The target was the copper chaperone PCu(A)C from Pseudovibrio.

Target sequence: MKKITRTLALGLGLALAGTAAIAGDMHKNMGDVKLGDITLSKAWSRATPPKAKGGGAFVTIHNGGTSDAHLIAAQSDLAKRTEIHEMKVADGVMTMRQMKDGLIIPAGETLELKPGSYHIMFMGLNAPLKQGEMLDVTLQFEKAGSAELKIPVMKMGAKSGAHHHHGH

Starting minibinder sequence: PMTKEELLKLFQEKPDEAFKVAIELVEEHPDEELEKMLEEIKEKLADNEIIMMMQMYLLDMLEEKMAQ

A model of the two together, with the target as the first chain:
């Protein structure tokens, strides 16, 4: 059965339950981006110093499908190259590598791109990333196609937990 | 205890060694003074992508340690 039901993405303000939301950032991350059975959520990046040549962006990828999803590339006009990288730190040694074959997200699983792990890397930035900007980044999946993300630039030094002081 | 100038020089000359030293500092001295040191090193060496990523990792780790 091949019927493309065009479900217009209604800007519903209802966030999914079970995820702590930072009130100041909900408007910039108000909805997941859906691409077939893939859900892209919680996209963010950090401001960079004026001299920075590189920057990073992060996103959570859920594969709600029944087969593996294959993120094969990231693209942007922000830098000379936009790549998918892995950073590992073990026993005080940092290694970084480009994931030239991309990333596999097994059926039913979630992969979190985050600092110290997999991330989108901007190589040779055209300009510093400034807090409050929205970055245009395209993620390409082998079978599911392309998704366009608008990624908020958070303060320098931001991380997912920076705004979650909830009951100390 | 290493000074800011010593750590900055170590990042410039031997970044892998500097990273190990900085991890130990974050584990042993998770305080605001170290935070200021690492932020300044990040700004001064921001044109080196590897060193900038090292600093971002260290500052994330430090923030987690200070929140404990």
């Amino acid at each position: 059965m091949k019927k493309i039901t065009r479900t217009l993405a209604l800007g519903l303000g209802l966030a999914l339950a079970g995820t702590a939301a930072i009130a100041g950032d909900m408007h910039k991350n108000m909805g997941d981006v859906k691409l077939g059975d893939i859900t892209l959520s919680k996209a963010w990046s950090r401001a960079t110093p004026p001299k920075a040549k590189g920057g990073g962006a992060f996103v959570t990828i859920h594969n709600g499908g029944t087969s593996d999803a294959h993120l094969i590339a990231a693209q942007s006009d922000l830098a000379k190259r936009t790549e998918i990288h892995e950073m590992k730190v073990a026993d005080g040694v940092m290694t970084m590598r480009q994931m030239k074959d991309g990333l596999i997200i097994p059926a039913g699983e979630t992969l979190e791109l985050k600092p110290g792990s997999y991330h989108i890397m901007f190589m040779g930035l055209n300009a510093p990333l400034k807090q409050g900007e929205m970055l245009d980044v395209t993620l390409q999946f082998e079978k599911a196609g392309s998704a366009e993300l608008k990624i908020p630039v958070m303060k320098m030094g931001a991380k997912s937990g920076a705004h979650h002081h909830h009951g100390h | 205890p290493m000074t800011k100038e010593e750590l900055l020089k170590l990042f410039q000359e031997k970044p892998d060694e500097a990273f190990k030293v900085a991890i130990e500092l974050v584990e042993e001295h998770p305080d605001e003074e170290l935070e200021k040191m690492l932020e300044e090193i990040k700004e001064k060496l921001a044109d080196n992508e590897i060193i900038m990523m090292m600093q971002m990792y260290l500052l994330d780790m430090l923030e987690e340690k200070m929140a404990q």

All structures and binding effects below were computed, not measured.

## Variant 1

Introduced into the binder, Glu43→Asp and Met53→Leu gave a much lower predicted affinity. Met53, on helix 4, had nestled against target Met96, His119 and Met121, while Glu43, on helix 3, had grazed target Pro49 and Lys51. The variant had no reliable pose, and neither replacement could be singled out. The starting sequence remained the working design.

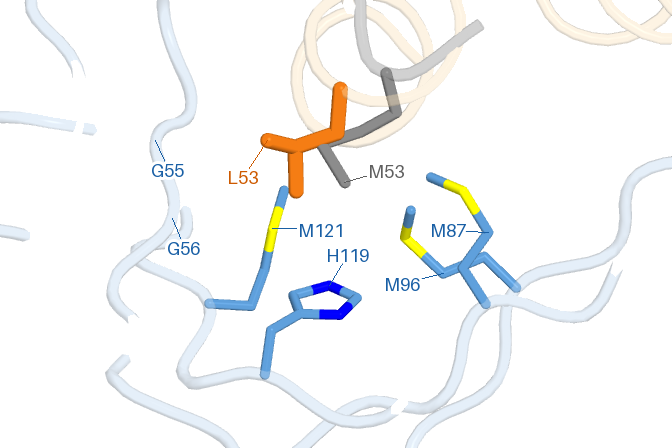
Binder Met53→Leu, with the old side chain gray, the new one orange, and target residues including Met96, His119 and Met121 blue. The close-ups each come from a single predicted structure, whose polar contacts are dashed; the description keeps to bonds found in a majority of the models.

## Variant 2

Asp47→Thr with Glu49→Asp was predicted to weaken binding greatly. Binder loop residue Asp47 had brushed target Lys51 and Lys53. Glu49, on helix 4, had rested against target Lys53 and Gly54 and hydrogen-bonded to the Gly124 backbone. Aspartate may have been too short for those contacts, but no dependable complex emerged.

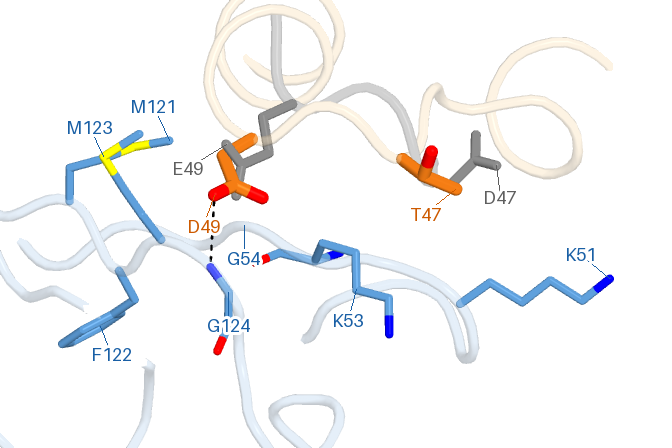
Binder Glu49→Asp and Asp47→Thr, with target Lys51, Lys53, Gly54 and Gly124.

## Variant 3

The predicted verdict on Ala46→Lys with Asp60→Glu was much worse binding. The binder's loop had tucked Ala46 against target Pro49, Lys51 and Ala52, and its helix 4 residue Asp60 had formed a salt bridge with target Arg46. Either longer side chain might have fitted poorly; the variant could not be placed confidently.

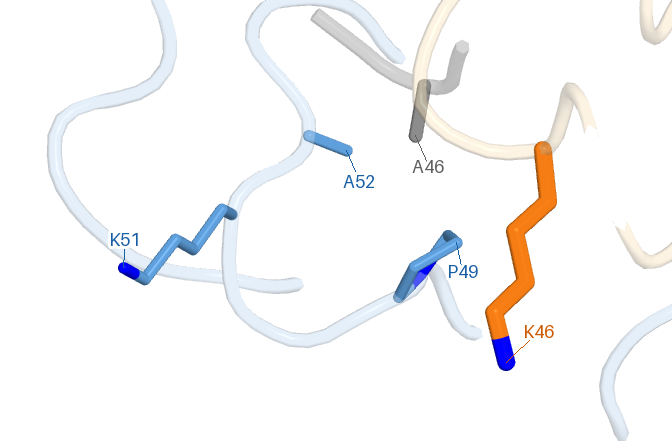
Binder Ala46→Lys, with target Pro49, Lys51 and Ala52.

## Variant 4

Introduced into helix 4, Met52→Asp gave a greatly improved predicted affinity. Methionine had packed against target Ala52 and Gly54, which aspartate only skimmed. The binder shifted: its Ile23 gained target Met94, and its Ile50 gained target Met96 and Met123. Meanwhile, its Phe19 left target Val89 and Gly92, and its Lys20 left Gly92. The smaller side chain may have let the binder settle onto the target's hydrophobic methionines. This became the working design.

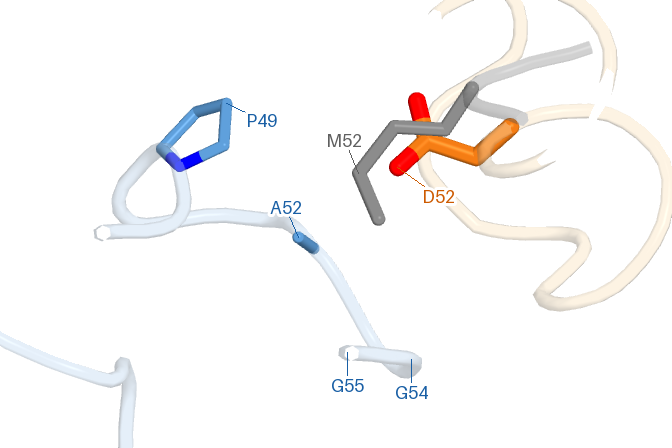
Binder Met52→Asp, with target Pro49, Ala52, Gly54 and Gly55.

## Variant 5

Ala46→Gln with Tyr57→Phe was predicted to weaken binding sharply. Binder Gln46 gained a hydrogen bond to the target's Ala52 backbone. On helix 4, Phe57 kept target Met87 and Val89 but lost Pro115 and Gly116, perhaps for want of the hydroxyl. Binder Ile23 and Ile50 also lost target Met94 and Met123, respectively. The new hydrogen bond apparently did not compensate.

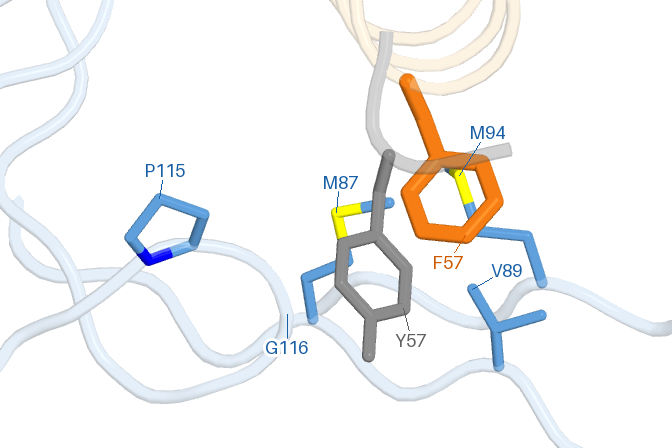
Binder Tyr57→Phe, with target Met87, Val89, Pro115 and Gly116.

## Variant 6

For Ile23→Asn with Ala46→Leu, the computed verdict was far weaker binding. Ile23, on binder helix 2, had lain against target Gly92 and Met94. Neither new residue held a steady contact, and in the shifted pose binder Phe19, Ile50 and Met53 each lost a target methionine. A polar group facing a hydrophobic surface, extra bulk in the loop, or both could have been responsible.

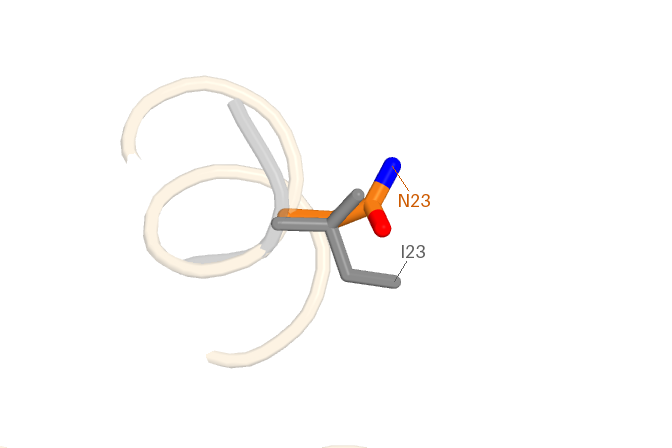
Binder Ile23→Asn, with the old binder laid onto the new pose and no target residue near enough to draw.

## Variant 7

Introduced together into helix 4, Glu49→Ile and Met56→Glu improved the predicted affinity. Ile49 kept the packing against target Lys53, Gly54 and Met123 but gave up the hydrogen bond to Gly124. Binder Met56 had only grazed target Arg46 and Met156, whereas Glu56 formed a salt bridge with Arg46. Binder Phe19 and Lys20 regained the contacts lost in variant 4, while Ile23 and Ile50 lost those gained there.

A hydrophobic side chain beside methionine and an acid beside arginine both plausibly helped, though their effects were not separated. Both entered the working design.

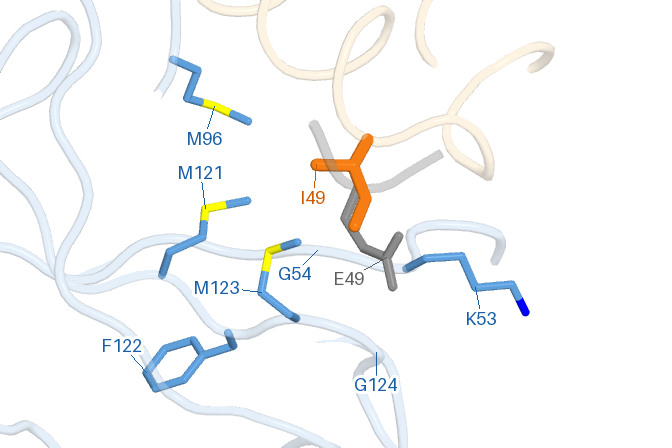
Binder Glu49→Ile, with target Lys53, Gly54, Met123 and Gly124.

## Variant 8

Glu43→Gln was predicted to weaken binding severely. Binder Glu43 had touched target Pro49 and Lys51 only lightly, yet the variant had no trustworthy pose. Since glutamine is similar in size but neutral, the charge may have mattered, perhaps through attraction to that lysine.

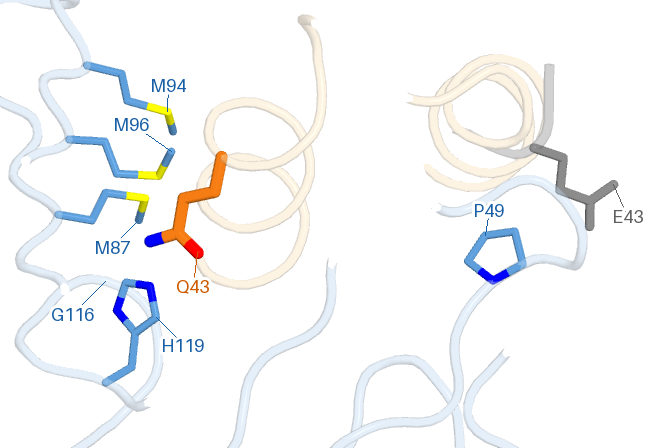
Binder Glu43→Gln laid onto the earlier pose, with target Pro49, Met87 and His119.

## Variant 9

The predicted verdict on Lys42→Tyr, in helix 3, was much poorer binding. The lysine had lain against target Pro49 and Met156, and no reliable complex was found with tyrosine. A rigid ring may have fitted worse than a flexible chain, or the positive charge may have been needed.

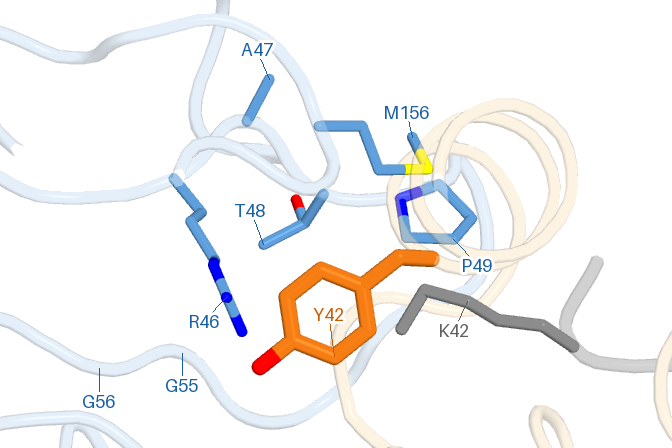
Binder Lys42→Tyr laid onto the earlier pose, with target Arg46, Pro49 and Met156.

## Variant 10

Placed in the binder, Lys20→Glu and Ala46→His gave a badly compromised predicted affinity. Glu20, on helix 2, only skimmed target Gly92, where lysine had packed, and may have been repelled by target Asp91. His46 packed against target Pro49, Lys51 and Ala52, but the pose moved. Binder Glu35 and Glu39 reached target Ala158 and Gly157, while binder Ile23, Lys42 and Lys44 lost contacts with target Gly92, Pro49 and Lys51, respectively.

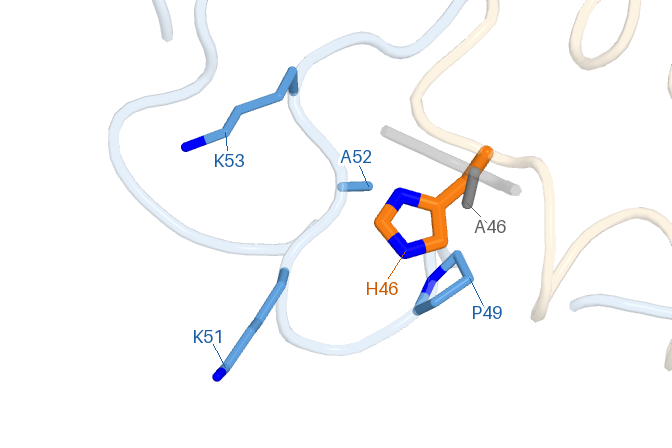
Binder Ala46→His, with target Pro49, Lys51, Ala52 and Lys53.

## Variant 11

Met53→Ala was predicted to weaken binding greatly. The binder's methionine had reached target Met87, Met96 and Met121; alanine met only Met94, and the pose shifted. This single replacement suggested that the methionine-rich strands needed a long hydrophobic partner.

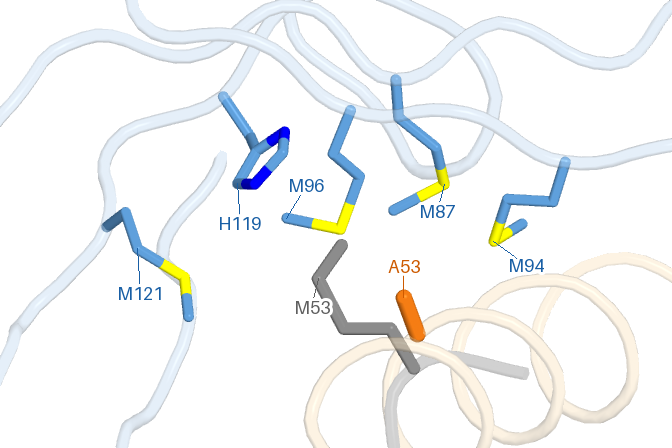
Binder Met53→Ala, with target Met87, Met94, Met96 and Met121.

## Variant 12

For Glu43→Val, the computed verdict was far worse binding. Valine removed the binder's charge near target Lys51 and is less favorable in a helix. Either could have mattered, but the variant had no dependable pose, and glutamate's faint contacts did not explain so large a loss.

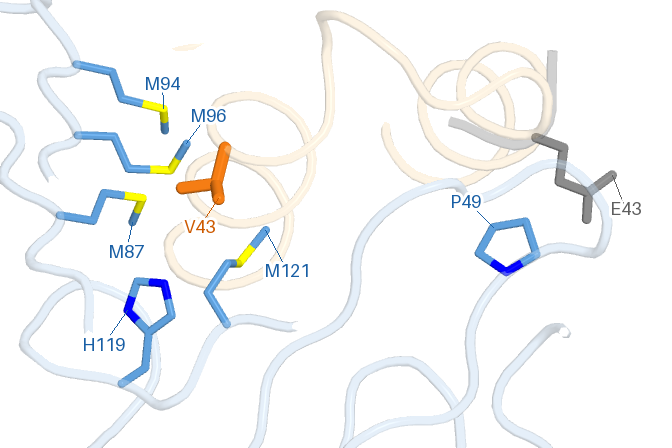
Binder Glu43→Val laid onto the earlier pose, with target Pro49, Met94 and Met96.

## Variant 13

Introduced again, now into the updated working design, Glu43→Asp and Met53→Leu gave a much reduced predicted affinity. No reliable complex formed. Aspartate kept the charge and leucine the hydrophobicity, so reach or shape may have mattered, either near target Lys51 or against target Met87, Met96 and Met121.

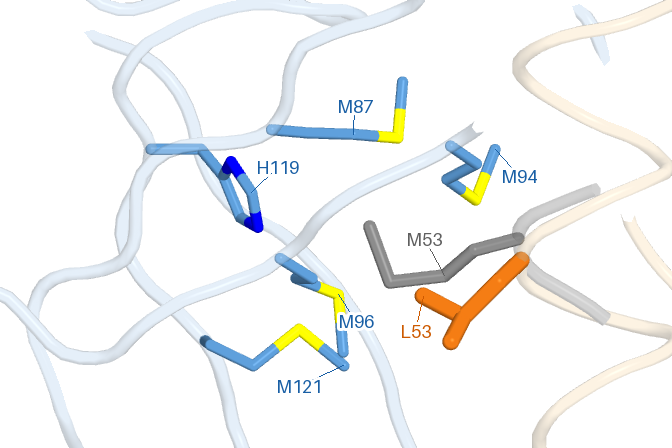
Binder Met53→Leu laid onto the earlier pose, with target Met87, Met96 and Met121.

## Variant 14

Met54→Val, on binder helix 4, was predicted to weaken binding sharply. Methionine had leaned on target Met94, and the variant could not be placed with confidence. Short, branched valine may have missed that partner or destabilized the helix.

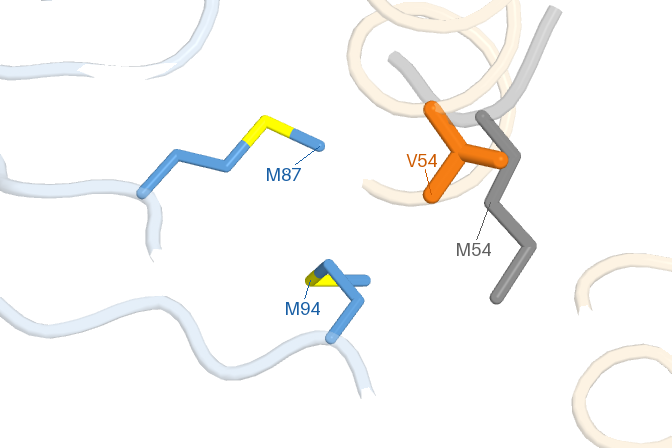
Binder Met54→Val, with target Met87 and Met94.

## Variant 15

The predicted verdict on Phe19→Tyr with Tyr57→Phe was much weaker binding. Phe19, on helix 2, had covered target Val89, Gly92 and Met94, and binder Tyr57 had covered target Met87, Val89 and Met94. Burying a new hydroxyl or losing an existing one could have hurt, but without a reliable pose the cause stayed open.

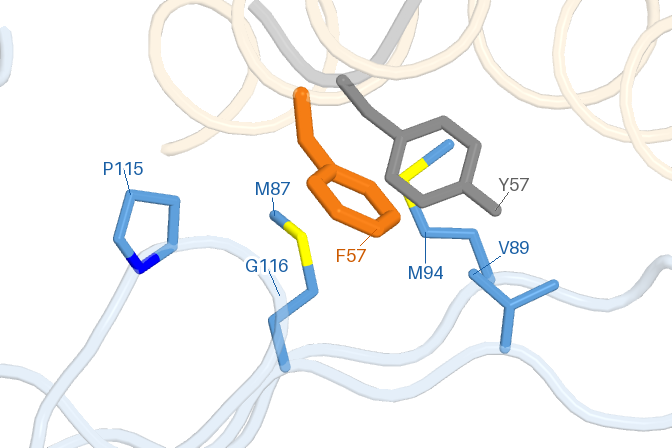
Binder Tyr57→Phe, with target Met87, Val89 and Met94.

## Variant 16

Introduced into the binder, Lys42→Arg improved the predicted affinity. Arginine retained a long, positively charged chain against target Pro49 and Met156. Elsewhere, binder Glu56 gained packing against target Arg46, while binder Asp60 lost its packing and backbone hydrogen bond with target Lys159. These contacts did not clearly explain the gain. The replacement was kept.

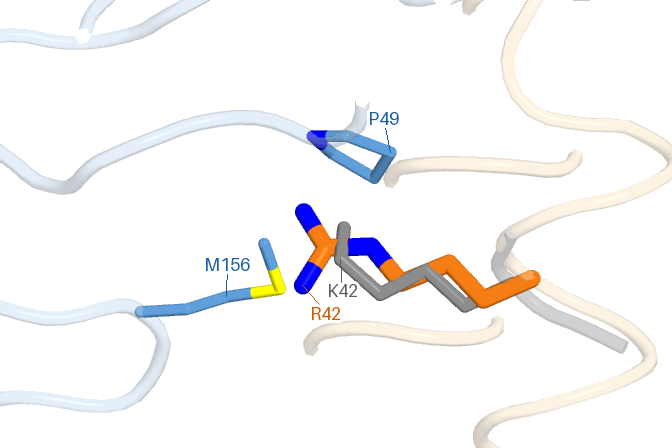
Binder Lys42→Arg, with target Pro49 and Met156.

## Final design

The best design carried Lys42→Arg, Glu49→Ile, Met52→Asp and Met56→Glu. Its interface was confidently modelled, and its predicted binding was far better than the starting design's.

Final sequence: PMTKEELLKLFQEKPDEAFKVAIELVEEHPDEELEKMLEEIREKLADNIIIDMMQEYLLDMLEEKMAQ

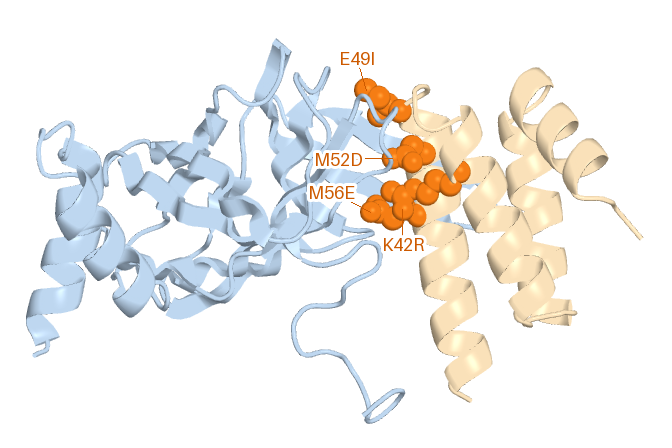
The final complex, with the target pale blue, the binder pale orange and the replaced side chains as orange spheres.

## What the predictions favored

The predictions favored hydrophobic cover for the target's methionine-rich strands, supplied by binder Phe19, Ile49, Met53, Met54 and Tyr57, with Lys20 and Ile23 against target Gly92. They also favored acids at binder positions 56 and 60 facing target Arg46, arginine at 42 against target Pro49 and Met156, and aspartate over methionine at 52.

The clearest things to avoid in the binder were shortening Met53 or Met54, neutralizing Glu43 and placing tyrosine at 42. Enlarging Ala46 or removing the Tyr57 hydroxyl also fared poorly each time, though always alongside another replacement, so those cautions were less certain.